# Designing a minibinder for a Bacteroidales cyclophilin-like domain-containing protein

Target sequence: MMKKLFLYMLMLLIGVTTSACSSDSDTVPEPPVEEEEGGSTGTAGSFKVNIIVGNSTITATMEDNGAARDFMSRLPLEVTLEDYNNGTEKIFYPEPALSLDDTPRGCAPVPGDITIYEPWGNVAIFCREWSESGSLIKIGHIDGDGINALIGTDDVRVRFERP

Starting binder: DIIIIIILLRIKQRLKQRQQQRRERFEQAEERFAQKKRRNGGGADEDDERKFDNAHYDHRKSVQEDRRIIRIIERLIRLLQRRLLLLLQQ

Predicted starting complex, target first:
């Protein structure tokens, strides 16, 4: 009897918070425009991004490479960053995967680095130091102490915007 | 209904742990391959390159299937939670 009451209390808490989500869309994927001979001519020249985390806004400085430019071309973007490996990384999977044209590979991440893990195609923001890997690609870095807004073991909802 | 949600959450967690273990093993293989190349003056023999290319391909494909399964599990959990919420409103 008390188990059922406890489960009802737990389900009420979960159900109320998740009832609005209808992102189970099997998205009609917006097909990317086929890019011929060069890339997008979009917003080249801006290397800053705002990251809104709850009531806080932090900034990041992006690298000058093809994957960083592709990432910036998709803003604004709102995602849930999933915790990976007990607070080591916060990850999400861009769809479609980011272009790796003109993008050097290999880095040894430090906290605040924004990277791509090439085999999986996810963006990984590092909250801890990690050893050098040829499968990691740096695309930016969170300015100053802004990484502190992401540190922890929880998933985090964020919004990436241009300044 | 509640028992099904608990089972699905456990399956999801096991899949995430499996992905993490696969990545850890792949990164160890990547490091061993890189160390061999440094010992050989930047070159690698053909068998070692083939083994690593196979490991990379397998690693890439393994995450795609697991992600699809996890998304299906998450959708099922949301539907069951919504059904339970509607039943509690009676």
């Amino acid at each position: 009897m008390m188990k059922k009451l406890f489960l009802y209390m737990l389900m009420l808490l979960i159900g109320v918070t998740t009832s609005a989500c209808s992102s189970d869309s099997d998205t009609v994927p917006e097909p990317p425009v086929e890019e011929e001979e060069g890339g997008s001519t979009g917003t080249a020249g801006s290397f800053k991004v705002n990251i809104i985390v709850g009531n806080s806004t932090i900034t990041a400085t992006m690298e000058d490479n093809g994957a960083a430019r592709d990432f910036m071309s998709r803003l604004p973007l709102e995602v849930t960053l999933e915790d990976y490996n007990n607070g080591t990384e916060k990850i999400f999977y861009p769809e479609p995967a980011l272009s790796l044209d003109d993008t050097p590979r290999g880095c040894a991440p430090v906290p605040g680095d924004i990277t791509i893990y090439e085999p999986w195609g996810n963006v990984a923001i590092f909250c801890r130091e990690w050893s050098e890997s040829g499968s990691l690609i740096k695309i930016g870095h969170i300015d100053g102490d802004g990484i502190n807004a992401l540190i922890g073991t929880d998933d985090v909802r964020v919004r990436f915007e241009r300044p | 209904d509640i028992i099904i949600i608990i089972i699905l959450l456990r399956i999801k967690q096991r899949l995430k742990q499996r992905q993490q273990q696969r990545r850890e093993r792949f990164e160890q293989a990547e490091e061993r391959f890189a160390q061999k190349k440094r010992r050989n003056g930047g070159g690698a023999d053909e068998d070692d390159e083939r083994k690593f290319d196979n490991a990379h391909y397998d690693h890439r494909k393994s995450v795609q299937e697991d992600r699809r399964i996890i998304r299906i599990i998450e959708r099922l959990i949301r539907l069951l939670q919504r059904r339970l919420l509607l039943l509690l409103q009676q």

Every structure and change in binding described here is a computational prediction rather than an experimental observation.

## 1. Binder positions 19 and 58

Gln19, on the binder's first helix, packs against target Trp120, while Asp58, on the second, has no steady target contact. What happens with arginine in place of Gln19 and asparagine in place of Asp58?

The pair is predicted to be beneficial, and this candidate becomes the parent, the design on which further substitutions are made. The pose shifts, and Arg19 keeps the Trp120 contact while adding a salt bridge to target Glu82. Asn58 makes no steady contact, so the new charge pair is the likelier cause.

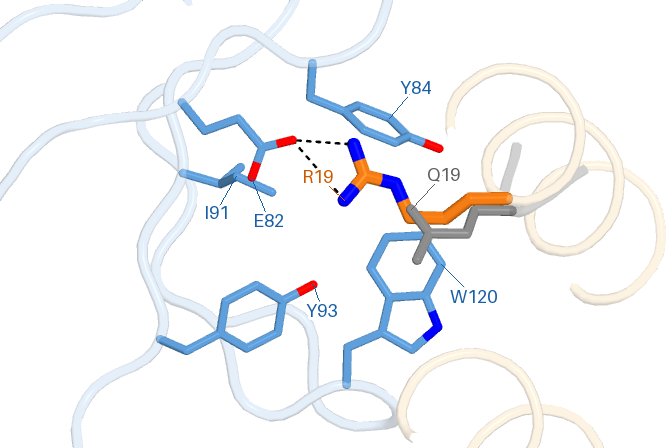
Arginine in place of Gln19 near target Glu82, Tyr84 and Trp120, with the old side chain gray, the new one orange and target residues blue. Here and below, any dashes link polar atoms that lie close in one sampled model; only those that persist from model to model count as bonds in the text.

## 2. Binder positions 20 and 27

On the first helix, Gln20 packs against target Tyr84 and Asn85 and hydrogen-bonds to Asn85, while Glu27 grazes target Tyr117 and Trp130. What about histidine in place of Gln20 and serine in place of Glu27?

This candidate's substitutions are predicted to be beneficial, making it the new parent. His20 keeps the packing but hydrogen-bonds to Tyr84, and Ser27 has no steady contact. Binder Phe26 gains packing on target Pro119, while binder Glu30 loses hydrogen bonds to target Ser133 and the Ser135 backbone. The histidine ring may suit Tyr84, though either substitution could be responsible.

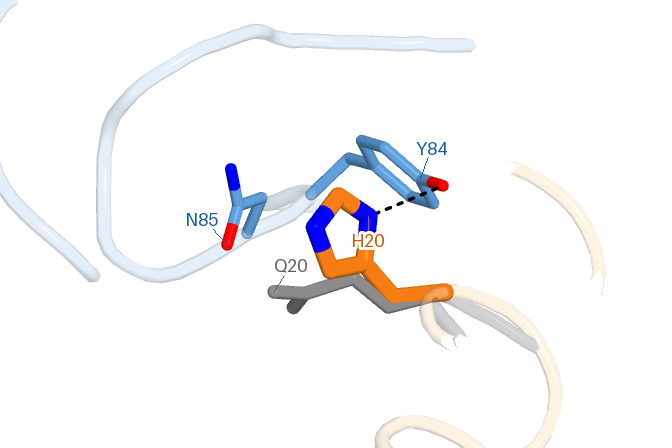
Histidine in place of Gln20, beside target Tyr84 and Asn85.

## 3. Binder positions 59 and 63

On the second helix, His59 hydrogen-bonds to target Tyr117 and Trp120 and packs against both and Pro119. Val63 also rests on Trp120. How does alanine in place of His59 fare with aspartate in place of Val63?

The combination is predicted to be strongly deleterious, and no reliable pose emerges. Removing a hydrogen-bonding ring while putting a charge against tryptophan probably undermines this aromatic patch.

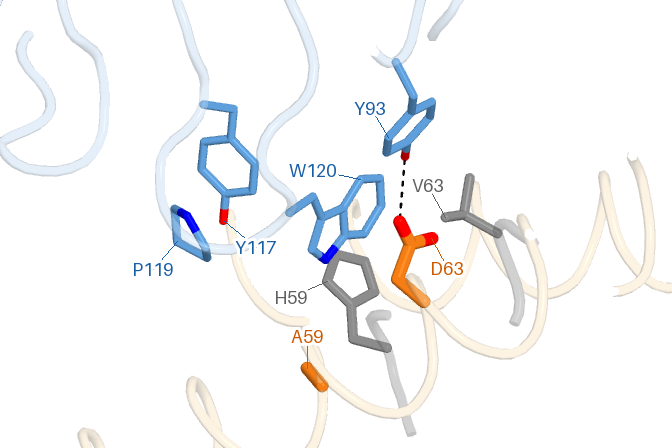
Alanine in place of His59 and aspartate in place of Val63, with target Tyr93, Tyr117, Pro119 and Trp120.

## 4. Binder positions 27 and 60

Ser27 has no steady contact. Arg60 forms a salt bridge with target Glu118, packs on Pro119 and hydrogen-bonds to its backbone. What follows from glutamate in place of Ser27 and isoleucine in place of Arg60?

Together they are predicted to be highly deleterious. Ile60 keeps only the packing, and Glu27 brushes target Tyr117 and Trp130. Binder Glu30 regains its hydrogen bonds, but binder Phe26, His56 and His59 each lose a packing contact. Losing arginine's polar interactions plausibly does much of the harm.

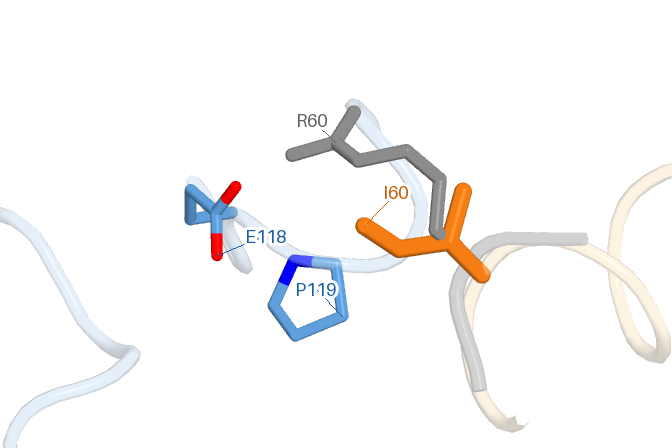
Isoleucine in place of Arg60, beside target Glu118 and Pro119.

## 5. Binder positions 59 and 61

His59 nestles against target Tyr117, Pro119 and Trp120, whereas Lys61 has no steady contact. What if the candidate has alanine in place of His59 and leucine in place of Lys61?

This pairing is predicted to be deleterious. Ala59 only grazes Trp120, Leu61 makes no steady contact, and new contacts from binder Glu30, His56 and Val63 do not compensate. The missing ring is the likely cause. The milder loss than in candidate 3 suggests that Asp63 added harm there.

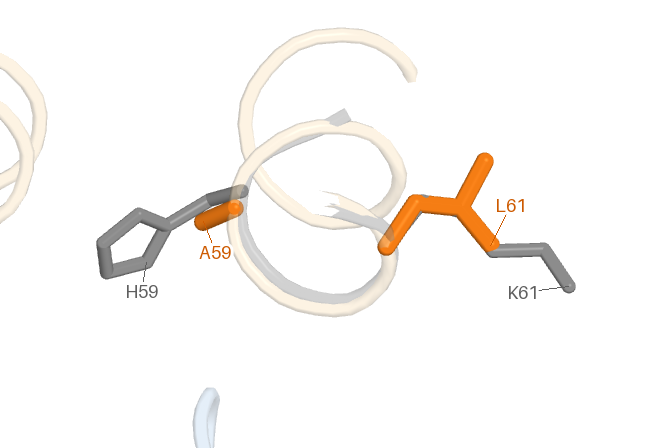
Alanine in place of His59 and leucine in place of Lys61, with no target residue near enough to be drawn.

## 6. Binder positions 59 and 60

His59 and Arg60 together engage the target from Tyr117 to Trp120. What comes of leucine in place of His59 and proline in place of Arg60?

The change is predicted to be severely deleterious, leaving the binder's placement uncertain. Neither new side chain can hydrogen-bond, and proline may also distort the second helix.

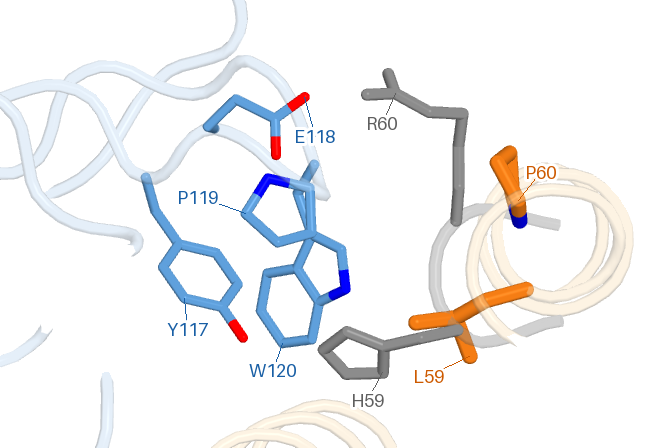
Leucine in place of His59 and proline in place of Arg60, with target Tyr117, Glu118, Pro119 and Trp120.

## 7. Binder positions 20 and 59

His20 hydrogen-bonds to target Tyr84, and His59 to target Tyr117 and Trp120. How does the binder respond to glutamine in place of His20 and valine in place of His59?

These substitutions are predicted to be strongly deleterious, with no dependable pose. Glutamine supported an interface in the starting design, so suspicion falls more on valine, which is short and nonpolar.

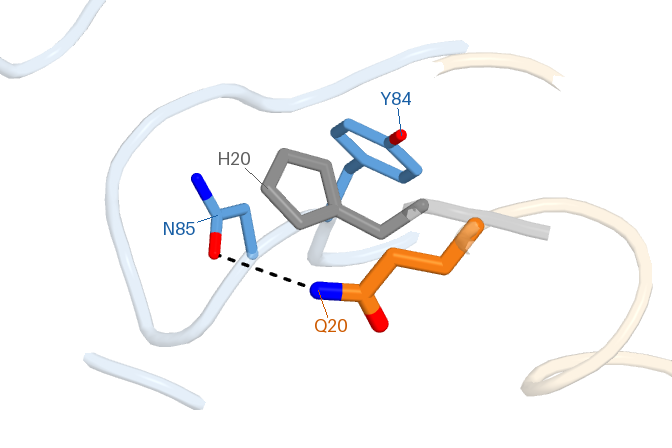
Glutamine in place of His20, near target Tyr84 and Asn85.

## 8. Binder positions 26 and 59

Phe26 and His59 both pack on target Pro119. What is the effect of arginine in place of Phe26 and tyrosine in place of His59?

The effect is predicted to be highly deleterious, and the complex cannot be modelled with confidence. Tyrosine may be too long to reproduce histidine's hydrogen bonds, and arginine may pack less well against proline.

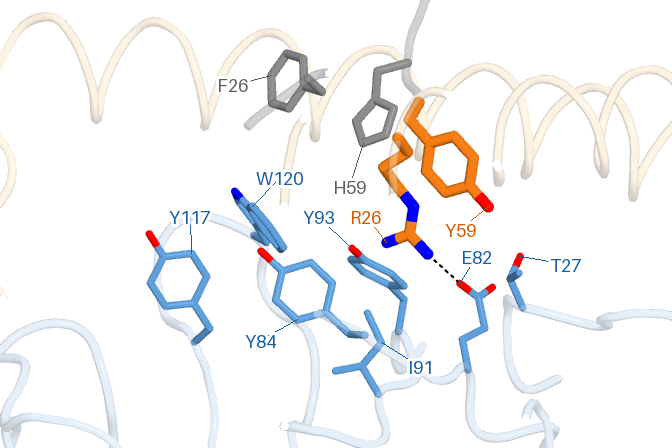
Arginine in place of Phe26 and tyrosine in place of His59, with target residues including Tyr84, Tyr117 and Trp120.

## 9. Binder positions 16 and 63

Lys16, on the first helix, forms a salt bridge with target Glu82, and Val63 packs on target Trp120. What about proline in place of Lys16 and alanine in place of Val63?

No convincing pose results, and the pair is predicted to be severely deleterious. Proline removes the charge and may kink the helix, while alanine offers tryptophan less surface.

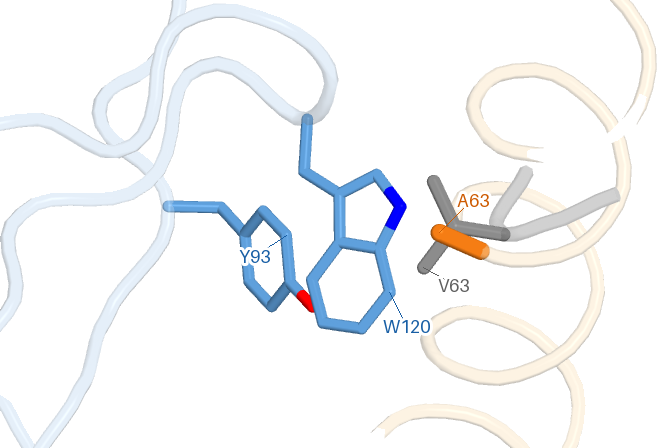
Alanine in place of Val63, near target Tyr93 and Trp120.

## 10. Binder positions 19 and 71

Arg19 pairs with target Glu82 and packs on Tyr84 and Trp120, while Arg71, on the second helix, only brushes target Glu95. How do lysine in place of Arg19 and glycine in place of Arg71 fare?

They are predicted to be strongly deleterious, and the pose becomes unreliable. Lysine keeps the charge but lacks arginine's flat end group, which suits aromatic rings. Glycine may also loosen the helix.

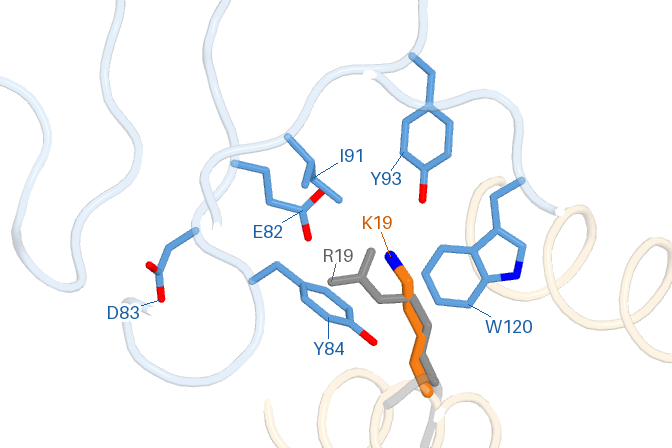
Lysine in place of Arg19, with target residues including Glu82, Tyr84 and Trp120.

## 11. Binder positions 67 and 79

On the second helix, Arg67 packs on target Tyr93 and forms a salt bridge with Glu95, while Leu79 has no steady contact. What happens with histidine in place of Arg67 and alanine in place of Leu79?

The result is predicted to be deleterious. His67 keeps the packing but loses the salt bridge, Ala79 makes no steady contact, and binder His56 slips off target Pro119. Histidine is probably too short and too weakly charged to pair with Glu95.

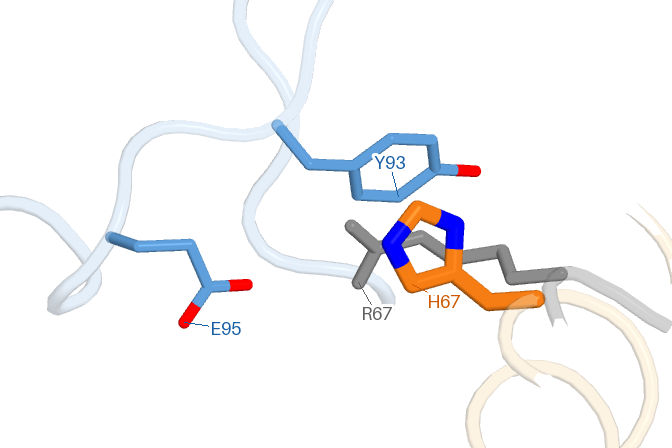
Histidine in place of Arg67, beside target Tyr93 and Glu95.

## 12. Binder positions 72 and 75

Neither Ile72 nor Arg75, on the second helix, touches the target steadily. What do tyrosine in place of Ile72 and phenylalanine in place of Arg75 do?

The pair is predicted to be neutral, so the parent stays. Neither ring finds a steady contact, which probably explains the lack of effect.

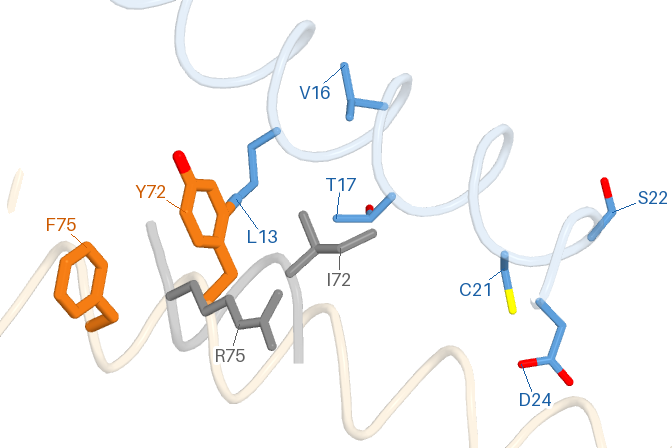
Tyrosine in place of Ile72 and phenylalanine in place of Arg75, with target residues including Leu13, Val16 and Thr17.

## 13. Binder positions 26 and 76

Phe26 rests on target Pro119, and Leu76, on the second helix, has no steady target contact. What follows from leucine in place of Phe26 and lysine in place of Leu76?

This change is predicted to be highly deleterious, yielding no trustworthy pose. Proline may prefer an aromatic partner, or Lys76 may disturb the binder's own fold.

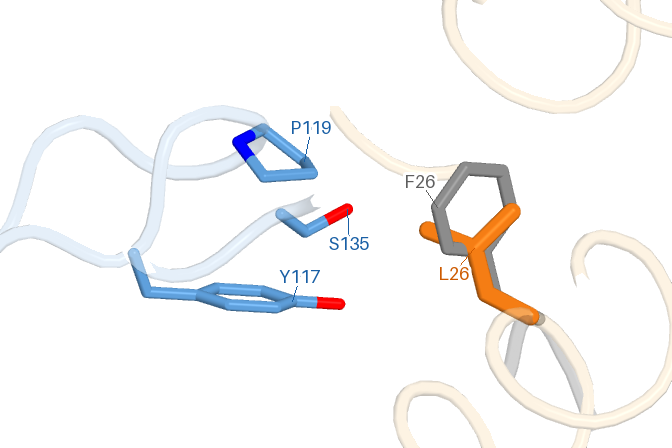
Leucine in place of Phe26, with target Tyr117, Pro119 and Ser135.

## 14. Binder positions 20 and 59

His20 lies against target Tyr84 and Asn85, and His59 against target Tyr117, Pro119 and Trp120. How does glutamine in place of His20 fare alongside serine in place of His59?

The combination is predicted to be strongly deleterious. Gln20 resumes its original contacts, while Ser59 keeps only a hydrogen bond to Trp120. A small polar group apparently cannot stand in for the ring, although Gln20 may share the blame.

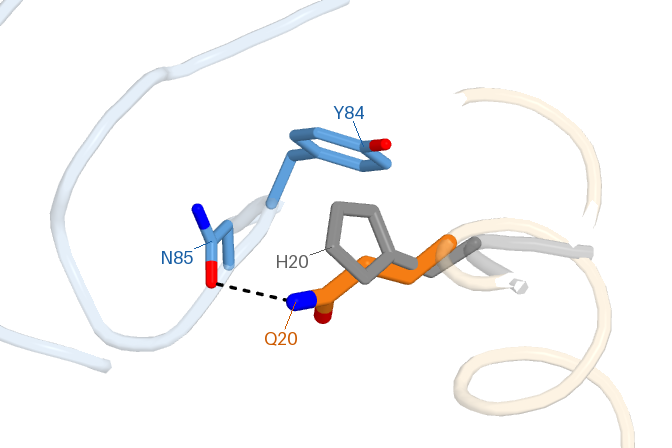
Glutamine in place of His20, alongside target Tyr84 and Asn85.

## 15. Binder positions 20 and 67

His20 hydrogen-bonds to target Tyr84, and Arg67 pairs with target Glu95. What about aspartate in place of His20 and glutamate in place of Arg67?

Introducing both acids is predicted to be severely deleterious, with no credible pose. This face of the target is rich in glutamates, so charge repulsion is a likely reason.

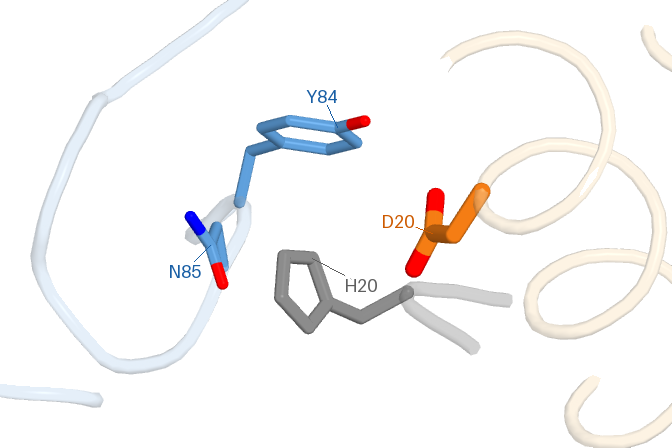
Aspartate in place of His20, near target Tyr84 and Asn85.

## What this target wants

Candidate 2 is the best design and is predicted to bind far better than the start. It carries Arg19, His20, Ser27 and Asn58.

Final binder: DIIIIIILLRIKQRLKQRRHQRRERFSQAEERFAQKKRRNGGGADEDDERKFDNAHYNHRKSVQEDRRIIRIIERLIRLLQRRLLLLLQQ

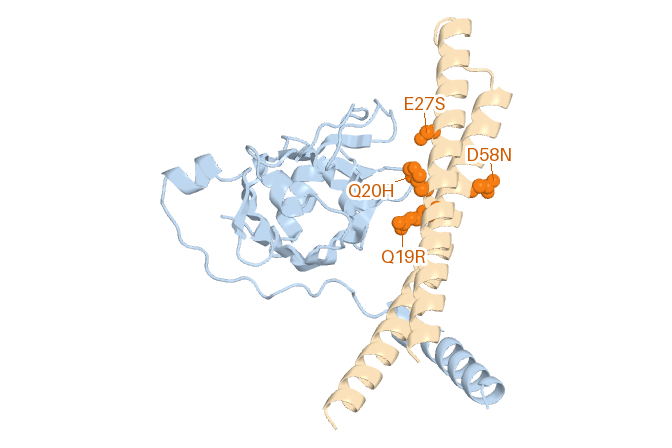
The final complex, with the target pale blue, the binder pale orange and side chains that differ from the start as orange spheres.

The predictions favor positive side chains facing the target's glutamates: binder Lys16 and Arg19 at Glu82, Arg23 at Glu89, Arg60 at Glu118 and Arg67 at Glu95. Binder His56 and Glu30 add hydrogen bonds to target Glu118 and Ser135.

They also favor close packing on the target's rings, with binder His20 on Tyr84, Phe26 on Pro119 and Val63 on Trp120. Binder His59 appears central, combining packing with hydrogen bonds to target Tyr117 and Trp120, and every candidate that replaces it fares worse.

The predictions disfavor acids at binder positions 20, 63 and 67, proline or glycine within the helices, and trading interface arginines or rings for smaller side chains. Because all substitutions come in pairs, each single-position preference remains an inference.